The target was a DUF6878 family protein from Alcanivorax, or possibly one domain of it.

Target sequence: MISTYHQLRADALPYNRTVLMTLLKQHGIQRLTIFYSGGGDAGDTDKITATPPQALAILENATVPLRLPKVETLNGHHTYVLTEEERPALDALREFTLGWIEQMHCRWENDDGGAGEVTFDVVEDTCTLQHTEYYTGSLHHEYTL

Starting binder, a 69-residue minibinder: NPEVRAALKEFAKKLKKVSPAAWRKQTKLVREFLAEMEEKGYGEEGVSELKEFLIVNYPELHYRFFERQ

Folding the sequences together gives this model.
């Protein structure tokens, strides 16, 4: 079977989670949260917070090997493969977050959109995605005099 | 078509300056390129050329615009 982009991104998530958790531990970070929001067919990550907060600045110069699906072309045929690419650590945290959201909630930013956060808890060794989907409902009422 | 290729080249230069994590900026650039191609009467050709460029060079962006359901 030929692996799709979607499947390869899913395959990479545990590895990328592990290298990011390891990076955070190496830099003395106890917890890190990436916030995100979207709607109207556009979305992005917002702020990143950390405990202790001073450790966030240290990450500005760090890089990580992130696994990403890439296309290899042979005789005009495109095939998806996982490759490793060095990324600035903060960008990798944001790419991991957006990729995980897209994996679980395709088109999450469309229409009413959504928002949430990814939390790396280094102490408990957990990585948690909390996502809120927004929707529009209607309640109809009629009154007559 | 040299007009489509020139527009794609300028799009590629702009996109190269954008972080892969900056999805709003990526989306804006793609939409601006497609709008420019449609205005100039190259809508179908613009889509075709953009697809080929993105699948090779920006596969996540290609996925978001052309593959996800």
């Amino acid at each position: 079977m030929i692996s799709t982009y979607h499947q390869l991104r899913a395959d990479a998530l545990p590895y990328n989670r592990t290298v990011l958790m390891t990076l955070l531990k190496q830099h003395g970070i106890q917890r890190l949260t990436i916030f995100y929001s979207g709607g109207g067919d556009a979305g992005d990550t917002d702020k990143i917070t950390a405990t202790p907060p001073q450790a966030l600045a240290i990450l500005e110069n760090a890089t990580v090997p992130l696994r990403l699906p890439k296309v290899e072309t042979l005789n005009g045929h495109h095939t998806y493969v996982l490759t490793e690419e060095e990324r600035p650590a903060l960008d990798a945290l944001r790419e991991f977050t957006l990729g995980w959201i897209e994996q679980m909630h395709c088109r999450w930013e469309n229409d009413d959109g959504g928002a949430g956060e990814v939390t790396f808890d280094v102490v408990e060794d957990t990585c948690t995605l909390q996502h809120t989907e927004y929707y529009t409902g209607s309640l109809h009422h009629e009154y007559t005099l | 078509n040299p007009e489509v290729r020139a527009a794609l080249k300028e799009f590629a230069k702009k996109l190269k300056k954008v972080s892969p994590a900056a999805w709003r900026k990526q989306t804006k650039l793609v939409r601006e390129f497609l709008a420019e191609m449609e205005e100039k009467g190259y809508g179908e050709e613009g889509v075709s050329e953009l697809k080929e460029f993105l699948i090779v060079n920006y596969p996540e962006l290609h996925y978001r615009f052309f593959e996800r359901q």

The site on the target combined helical residues (including Tyr5, His6, Asp91, Leu98 and Glu102), strand residues (including Asp44, Val71, His78 and Tyr80), and loops around Asp41 and from Cys106 to Asn110. All structures and outcomes here were computed, with no assay behind them. Each candidate added binder mutations to the best design so far and was compared with it.

## Candidate 1: Ser19Glu

Ser19, in a binder loop, hydrogen-bonded to target Asp91. With glutamate there, computed binding went down. The hydrogen bond gave way to two neighbouring negative charges, whose repulsion probably outweighed new salt bridges elsewhere. The starting design was retained.

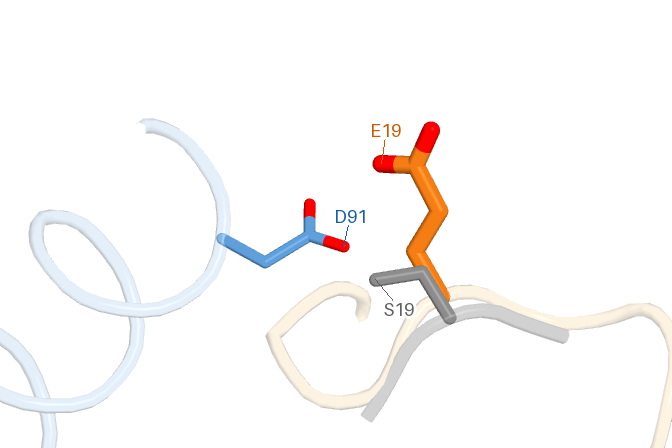
Ser19Glu beside target Asp91, with the old side chain gray, the new one orange and target residues blue. The close-ups each come from a single predicted structure, whose polar contacts are dashed; the text counts only contacts that most of the models share.

## Candidate 2: Arg24Pro/Arg68Glu

Arg24, in helix 2, lay against target Ala42, Gly43 and Asp44, with a backbone hydrogen bond to Asp44. Arg68, in the tail, touched target Glu102, Cys106 and Arg107 and formed salt bridges with Glu102 and Glu109. Computed binding fell sharply, and the pair was discarded. No reliable pose emerged. Proline might have disrupted the backbone bond, or glutamate might have repelled the acidic patch.

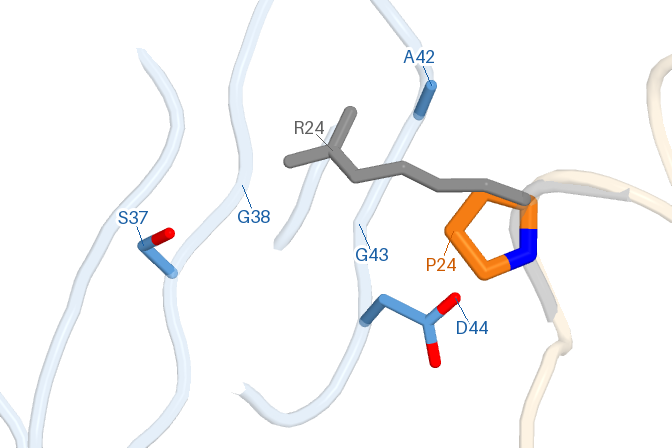
Arg24Pro, overlaid on the earlier pose, near target Ala42, Gly43 and Asp44.

## Candidate 3: Ile55Met/Arg68Leu

Ile55, in helix 3, rested on target His78, while Arg68 paired with target Glu102 and Glu109. These mutations were expected to hurt badly and were dropped. The binder could not be placed with confidence. Leucine cannot form salt bridges, a plausible cause, though methionine's share was unknown.

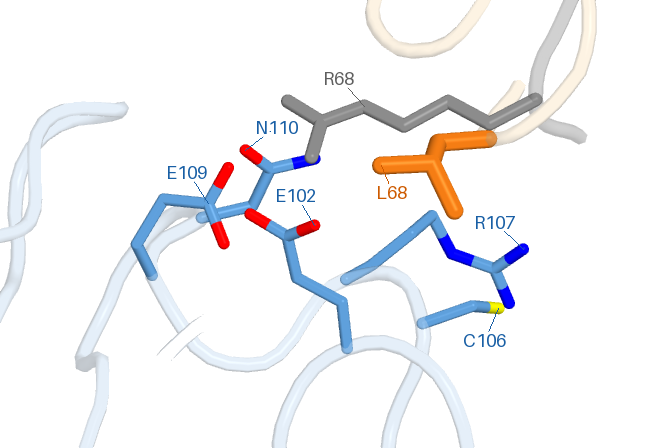
Arg68Leu with target Glu102, Cys106, Arg107 and Glu109.

## Candidate 4: Lys25Glu/Ile55Leu

Lys25, in helix 2, had no lasting contact with the target, and Ile55 touched target His78. Computed binding went up, making this the best design so far. Glu25 stayed out of contact, while Leu55 spread across target Val71, His78 and Tyr80. Leucine branches farther from the backbone and may have fitted this patch better, although neither mutation was tested alone.

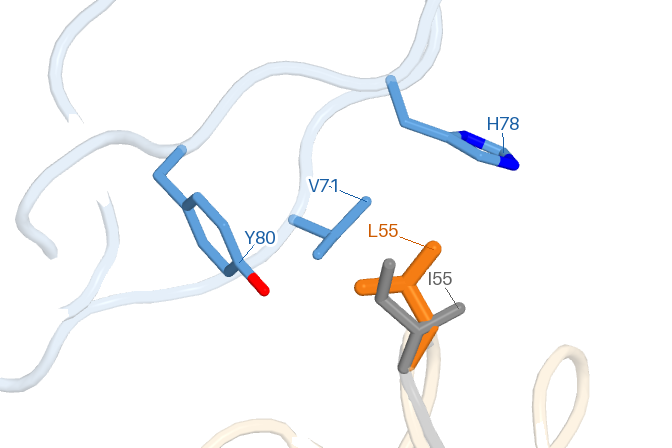
Ile55Leu against target Val71, His78 and Tyr80.

## Candidate 5: Arg31Tyr/Glu60Phe

Arg31, in helix 2, touched target Asp41 and hydrogen-bonded to its backbone. Glu60, in helix 4, leaned on and hydrogen-bonded to target Tyr5, and formed a salt bridge with target Arg9. The pair was expected to hurt a great deal and was set aside. Tyr31 lost hold of the target, Phe60 kept only packing against Tyr5, and other contacts loosened. Either ring may have fitted poorly.

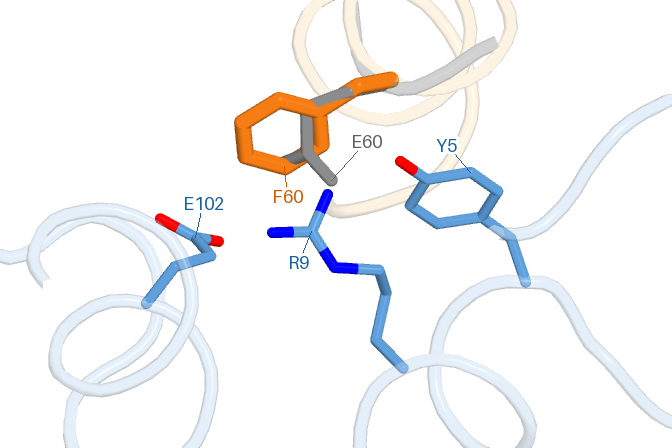
Glu60Phe near target Tyr5, Arg9 and Glu102.

## Candidate 6: Glu60Thr/Tyr63Phe

Glu60 engaged target Tyr5 and Arg9, while Tyr63, a helical turn away, lay against target Tyr5, His6 and Glu102. Computed binding went down, so neither mutation was kept. Thr60 retained just a hydrogen bond to Tyr5, and Phe63 no longer reached His6. The missing tyrosine hydroxyl or threonine's poor fit to a helix could each have contributed.

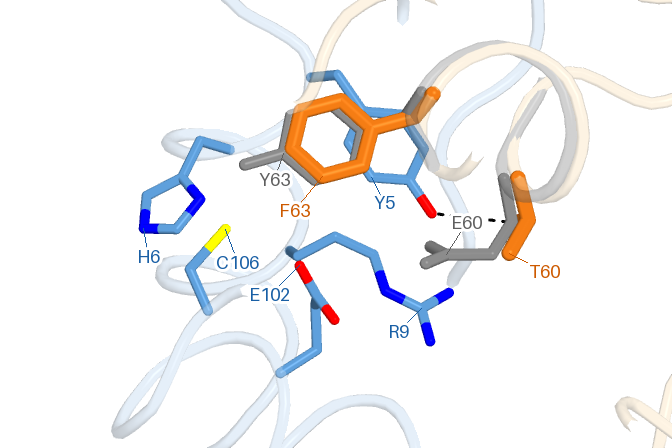
Glu60Thr/Tyr63Phe with target Tyr5, His6, Arg9 and Glu102.

## Candidate 7: Glu60Ala

Alanine replaced the helix 4 glutamate that bonded to target Tyr5 and Arg9. This was expected to help, and it became the best design so far. Ala60 still nestled against Tyr5, but both polar bonds were gone. They may not have repaid the cost of stripping water from a charge, and a small, helix-favouring residue apparently suited the position.

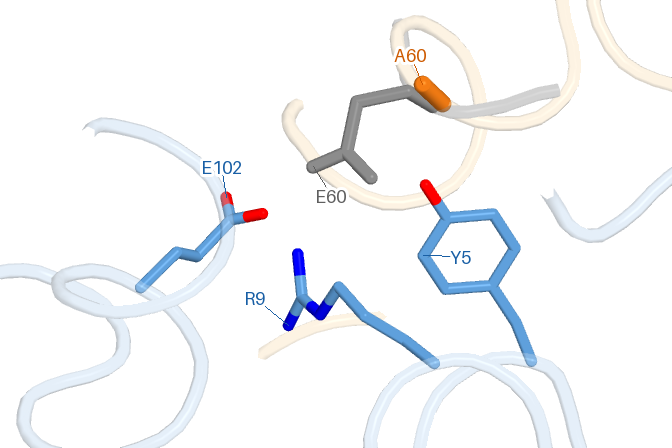
Glu60Ala near target Tyr5, Arg9 and Glu102.

## Candidate 8: Tyr63Asp

The ring of Tyr63 spanned target Tyr5, His6 and Glu102. With aspartate in its place, computed binding dropped steeply, and tyrosine stayed. Asp63 touched Tyr5 and hydrogen-bonded to His6, but brought a negative charge close to Glu102. Binder Arg31 and Ala60 also lost their contacts. Repulsion and the loss of a broad aromatic surface were the likely causes.

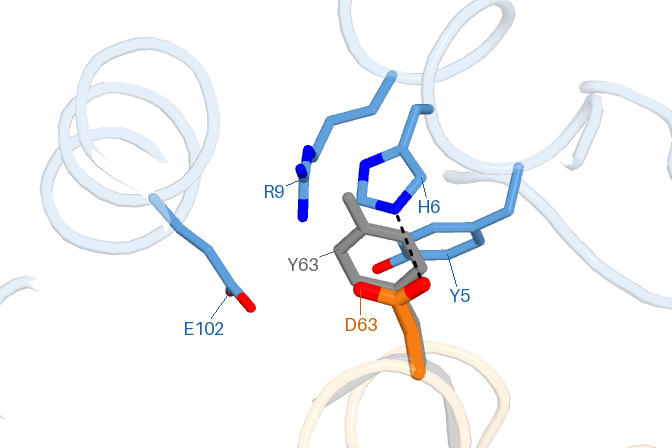
Tyr63Asp among target Tyr5, His6, Arg9 and Glu102.

## Candidate 9: Lys16Glu/Ser48Glu

Neither Lys16 in helix 1 nor Ser48 in helix 3 touched the target consistently. Computed binding held about level, and the pair was not adopted. Both glutamates remained off the interface, which probably explained why the added negative charge was tolerated.

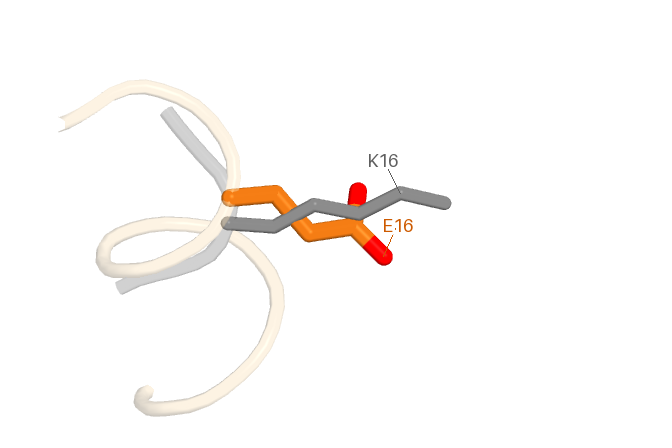
Lys16Glu, with no target residue near enough to draw.

## Candidate 10: Trp23Arg/Gly46Asp

Trp23, in helix 2, lay against target Leu98 and Glu102, and made a backbone hydrogen bond to Asp44. Gly46, in helix 3, had no stable target contact. Computed binding went far down, and both mutations were rejected. Arg23 kept the Asp44 and Leu98 contacts and gained a salt bridge with Glu102, while Asp46 stayed clear. A flexible, charged chain may have replaced the indole poorly, though an effect of Asp46 on the fold could not be excluded.

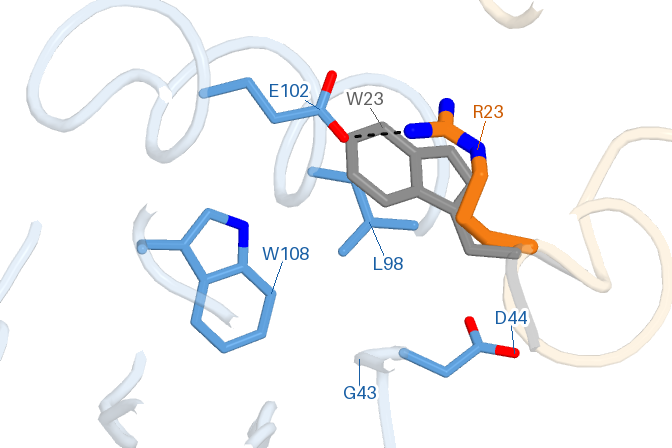
Trp23Arg with target Asp44, Leu98, Glu102 and Trp108.

## Candidate 11: Ala22Gly/Arg31Lys

Ala22, in a loop, only grazed target Asp44, whereas Arg31 hydrogen-bonded to the backbone of target Asp41. The pair was expected to make little difference and was not carried forward. Gly22 still skimmed Asp44, and Lys31 merely brushed Asp41. Arginine's hydrogen bond therefore seemed dispensable, at least with a positive residue in its place.

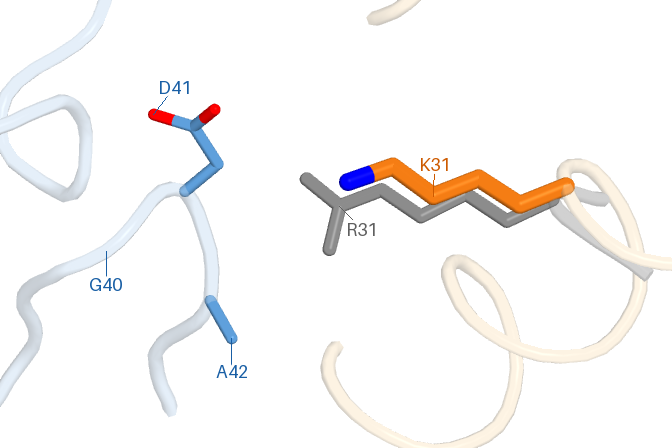
Arg31Lys beside target Gly40, Asp41 and Ala42.

## Candidate 12: Ala21Lys/Tyr63Arg

Ala21, in a loop, sat against target Asp91 and Arg94, and Tyr63 covered target Tyr5, His6 and Glu102. These mutations were expected to hurt severely and were abandoned. The predicted pose was too uncertain to read contacts from. Lysine might have crowded or repelled Arg94, or arginine might have failed to replace the tyrosine ring.

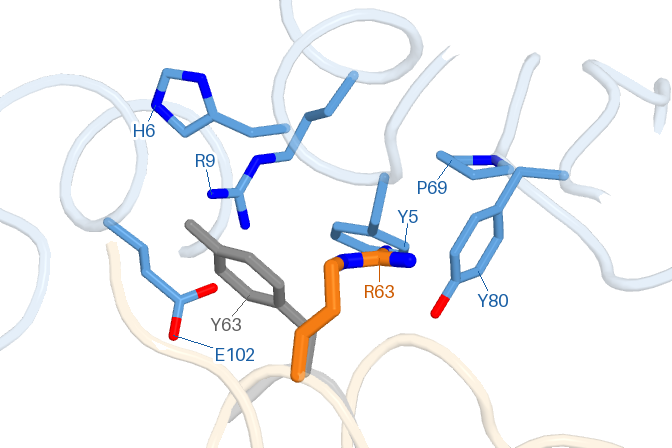
Tyr63Arg, overlaid on the earlier pose, near target Tyr5, His6 and Glu102.

## Candidate 13: Arg31Lys/Arg68Glu

Arg31 contacted target Asp41. Arg68 formed salt bridges with target Glu102 and Glu109 and hydrogen-bonded to the Cys106 backbone. Computed binding went down, leaving the best design so far unchanged. Lys31 made a salt bridge with Asp41, while Glu68 kept its packing but faced the like charges of both glutamates. Since Arg31Lys had been tolerated in candidate 11, the charge reversal was the likelier cause.

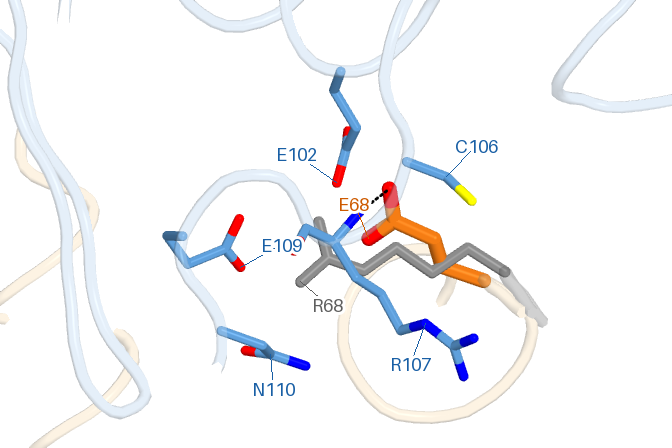
Arg68Glu with target Glu102, Cys106, Arg107 and Glu109.

## Candidate 14: Ala21Ser/Val56Ile

Ala21 touched target Asp91 and Arg94, and Val56, in helix 3, sat at the fringe of target Val71 and His78. Computed binding was essentially unchanged, so the pair was left out. Ser21 met Arg94 and Glu95, and Ile56 settled against His78. Both conservative swaps appeared to fit without adding much.

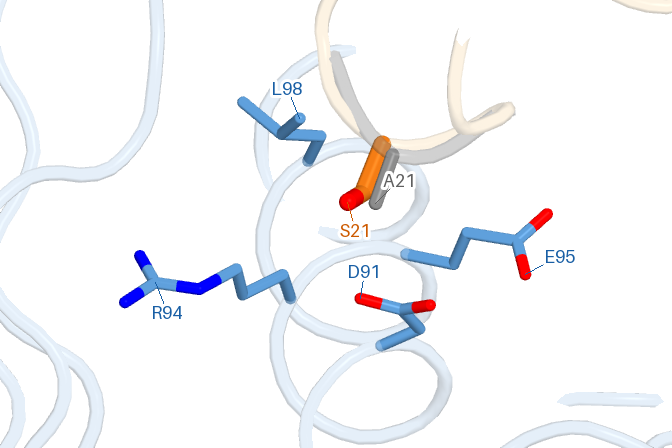
Ala21Ser near target Asp91, Arg94 and Glu95.

## Candidate 15: Arg5Glu/Tyr58Arg

Binder Arg5, in helix 1, and Tyr58, in the loop before helix 4, both lacked persistent target contacts. Computed binding went up, and this became the best design so far. Neither new residue engaged the target, although binder Trp23 gained packing against target Asp44 and Pro20 lost touch with target Glu95. The contacts did not explain the gain, which may have been indirect.

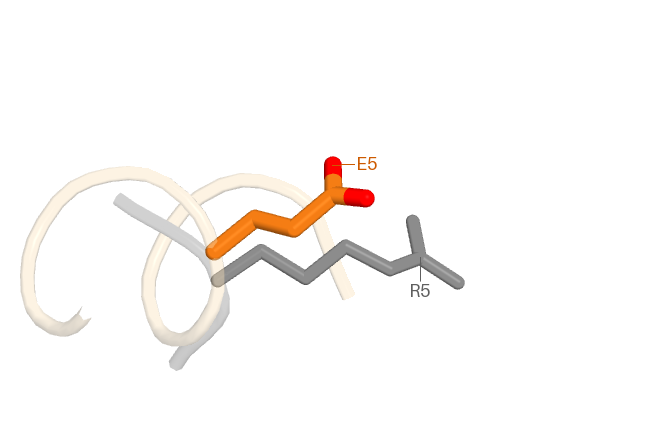
Arg5Glu, with no target residue close enough to show.

## Candidate 16: Glu52Pro/Arg64Lys

Glu52, in helix 3, rested on and hydrogen-bonded to target His78. Arg64, in helix 4, only just reached target Glu102 and Glu109. The pair was expected to hurt and was not kept. Lys64 gained a salt bridge with Glu109, but Pro52 lost His78, and binder Trp23 slipped from target Asp44, Glu102 and Trp108. Proline may have distorted helix 3, though its effect was not isolated.

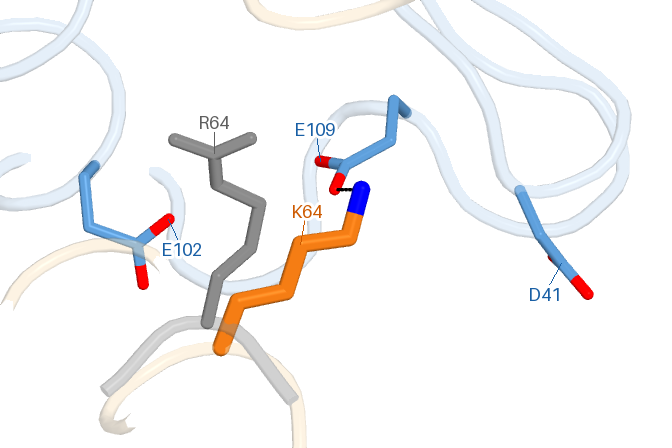
Arg64Lys near target Asp41, Glu102 and Glu109.

## Candidate 17: Leu55Phe

Leu55 lay across target Val71, His78 and Tyr80. With phenylalanine, computed binding stayed about the same, and leucine was retained. Phe55 covered the same patch, while binder Glu52 lost its hydrogen bond to His78. The patch seemed to accept a ring without rewarding the extra bulk.

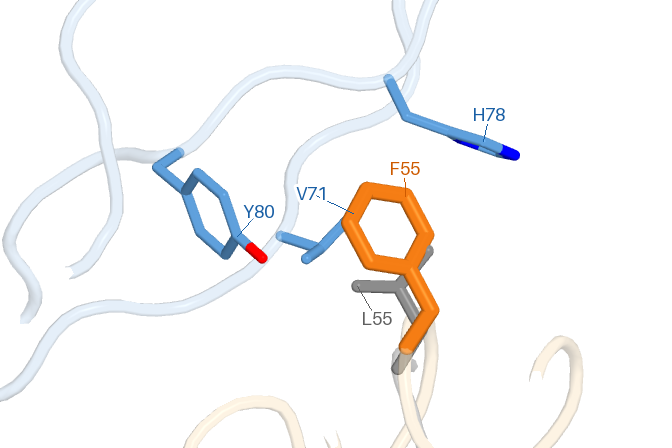
Leu55Phe against target Val71, His78 and Tyr80.

## The final design

Candidate 15 was the best overall, carrying Arg5Glu/Lys25Glu/Ile55Leu/Tyr58Arg/Glu60Ala. Its computed binding was far above that of the starting design, and its interface was predicted with confidence.

Final sequence: NPEVEAALKEFAKKLKKVSPAAWREQTKLVREFLAEMEEKGYGEEGVSELKEFLLVNRPALHYRFFERQ

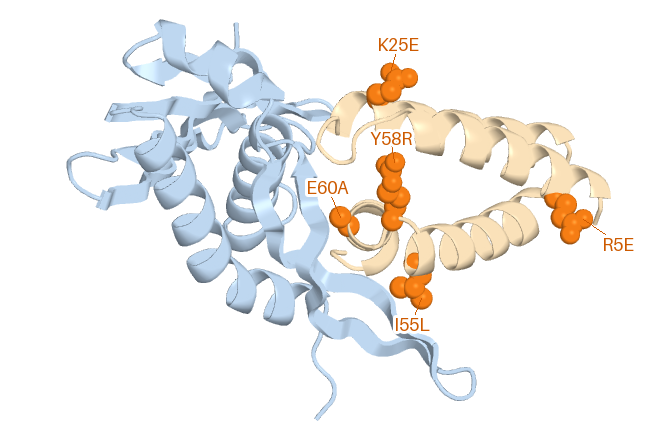
The final complex, with the target pale blue, the binder pale orange and the side chains changed from the start as orange spheres.

## What the target wanted

The predictions favored large aromatics at two binder positions: Tyr63 against target Tyr5, His6 and Glu102, and Trp23 against target Leu98, Glu102 and Trp108. They also favored Arg68 facing target Glu102 and Glu109. Every candidate that replaced one of these lost computed binding, though only position 63 was changed alone.

Around them, the predictions favored leucine or phenylalanine at binder position 55, over target Val71, His78 and Tyr80, and alanine at 60, beside target Tyr5. Small neutral residues suited 19 and 21, near target Asp91 and Arg94, and either arginine or lysine suited 31, by target Asp41. Binder Arg24 and Glu52 retained their hydrogen bonds to target Asp44 and His78 in the final design.

The predictions argued most clearly against acidic side chains at binder positions 19, 63 and 68, each close to a target carboxylate. Paired mutations also cautioned against proline at 24 or 52 and aromatic rings at 31 or 60. A new salt bridge was no guarantee of better computed binding, and giving one up at position 60 was expected to help.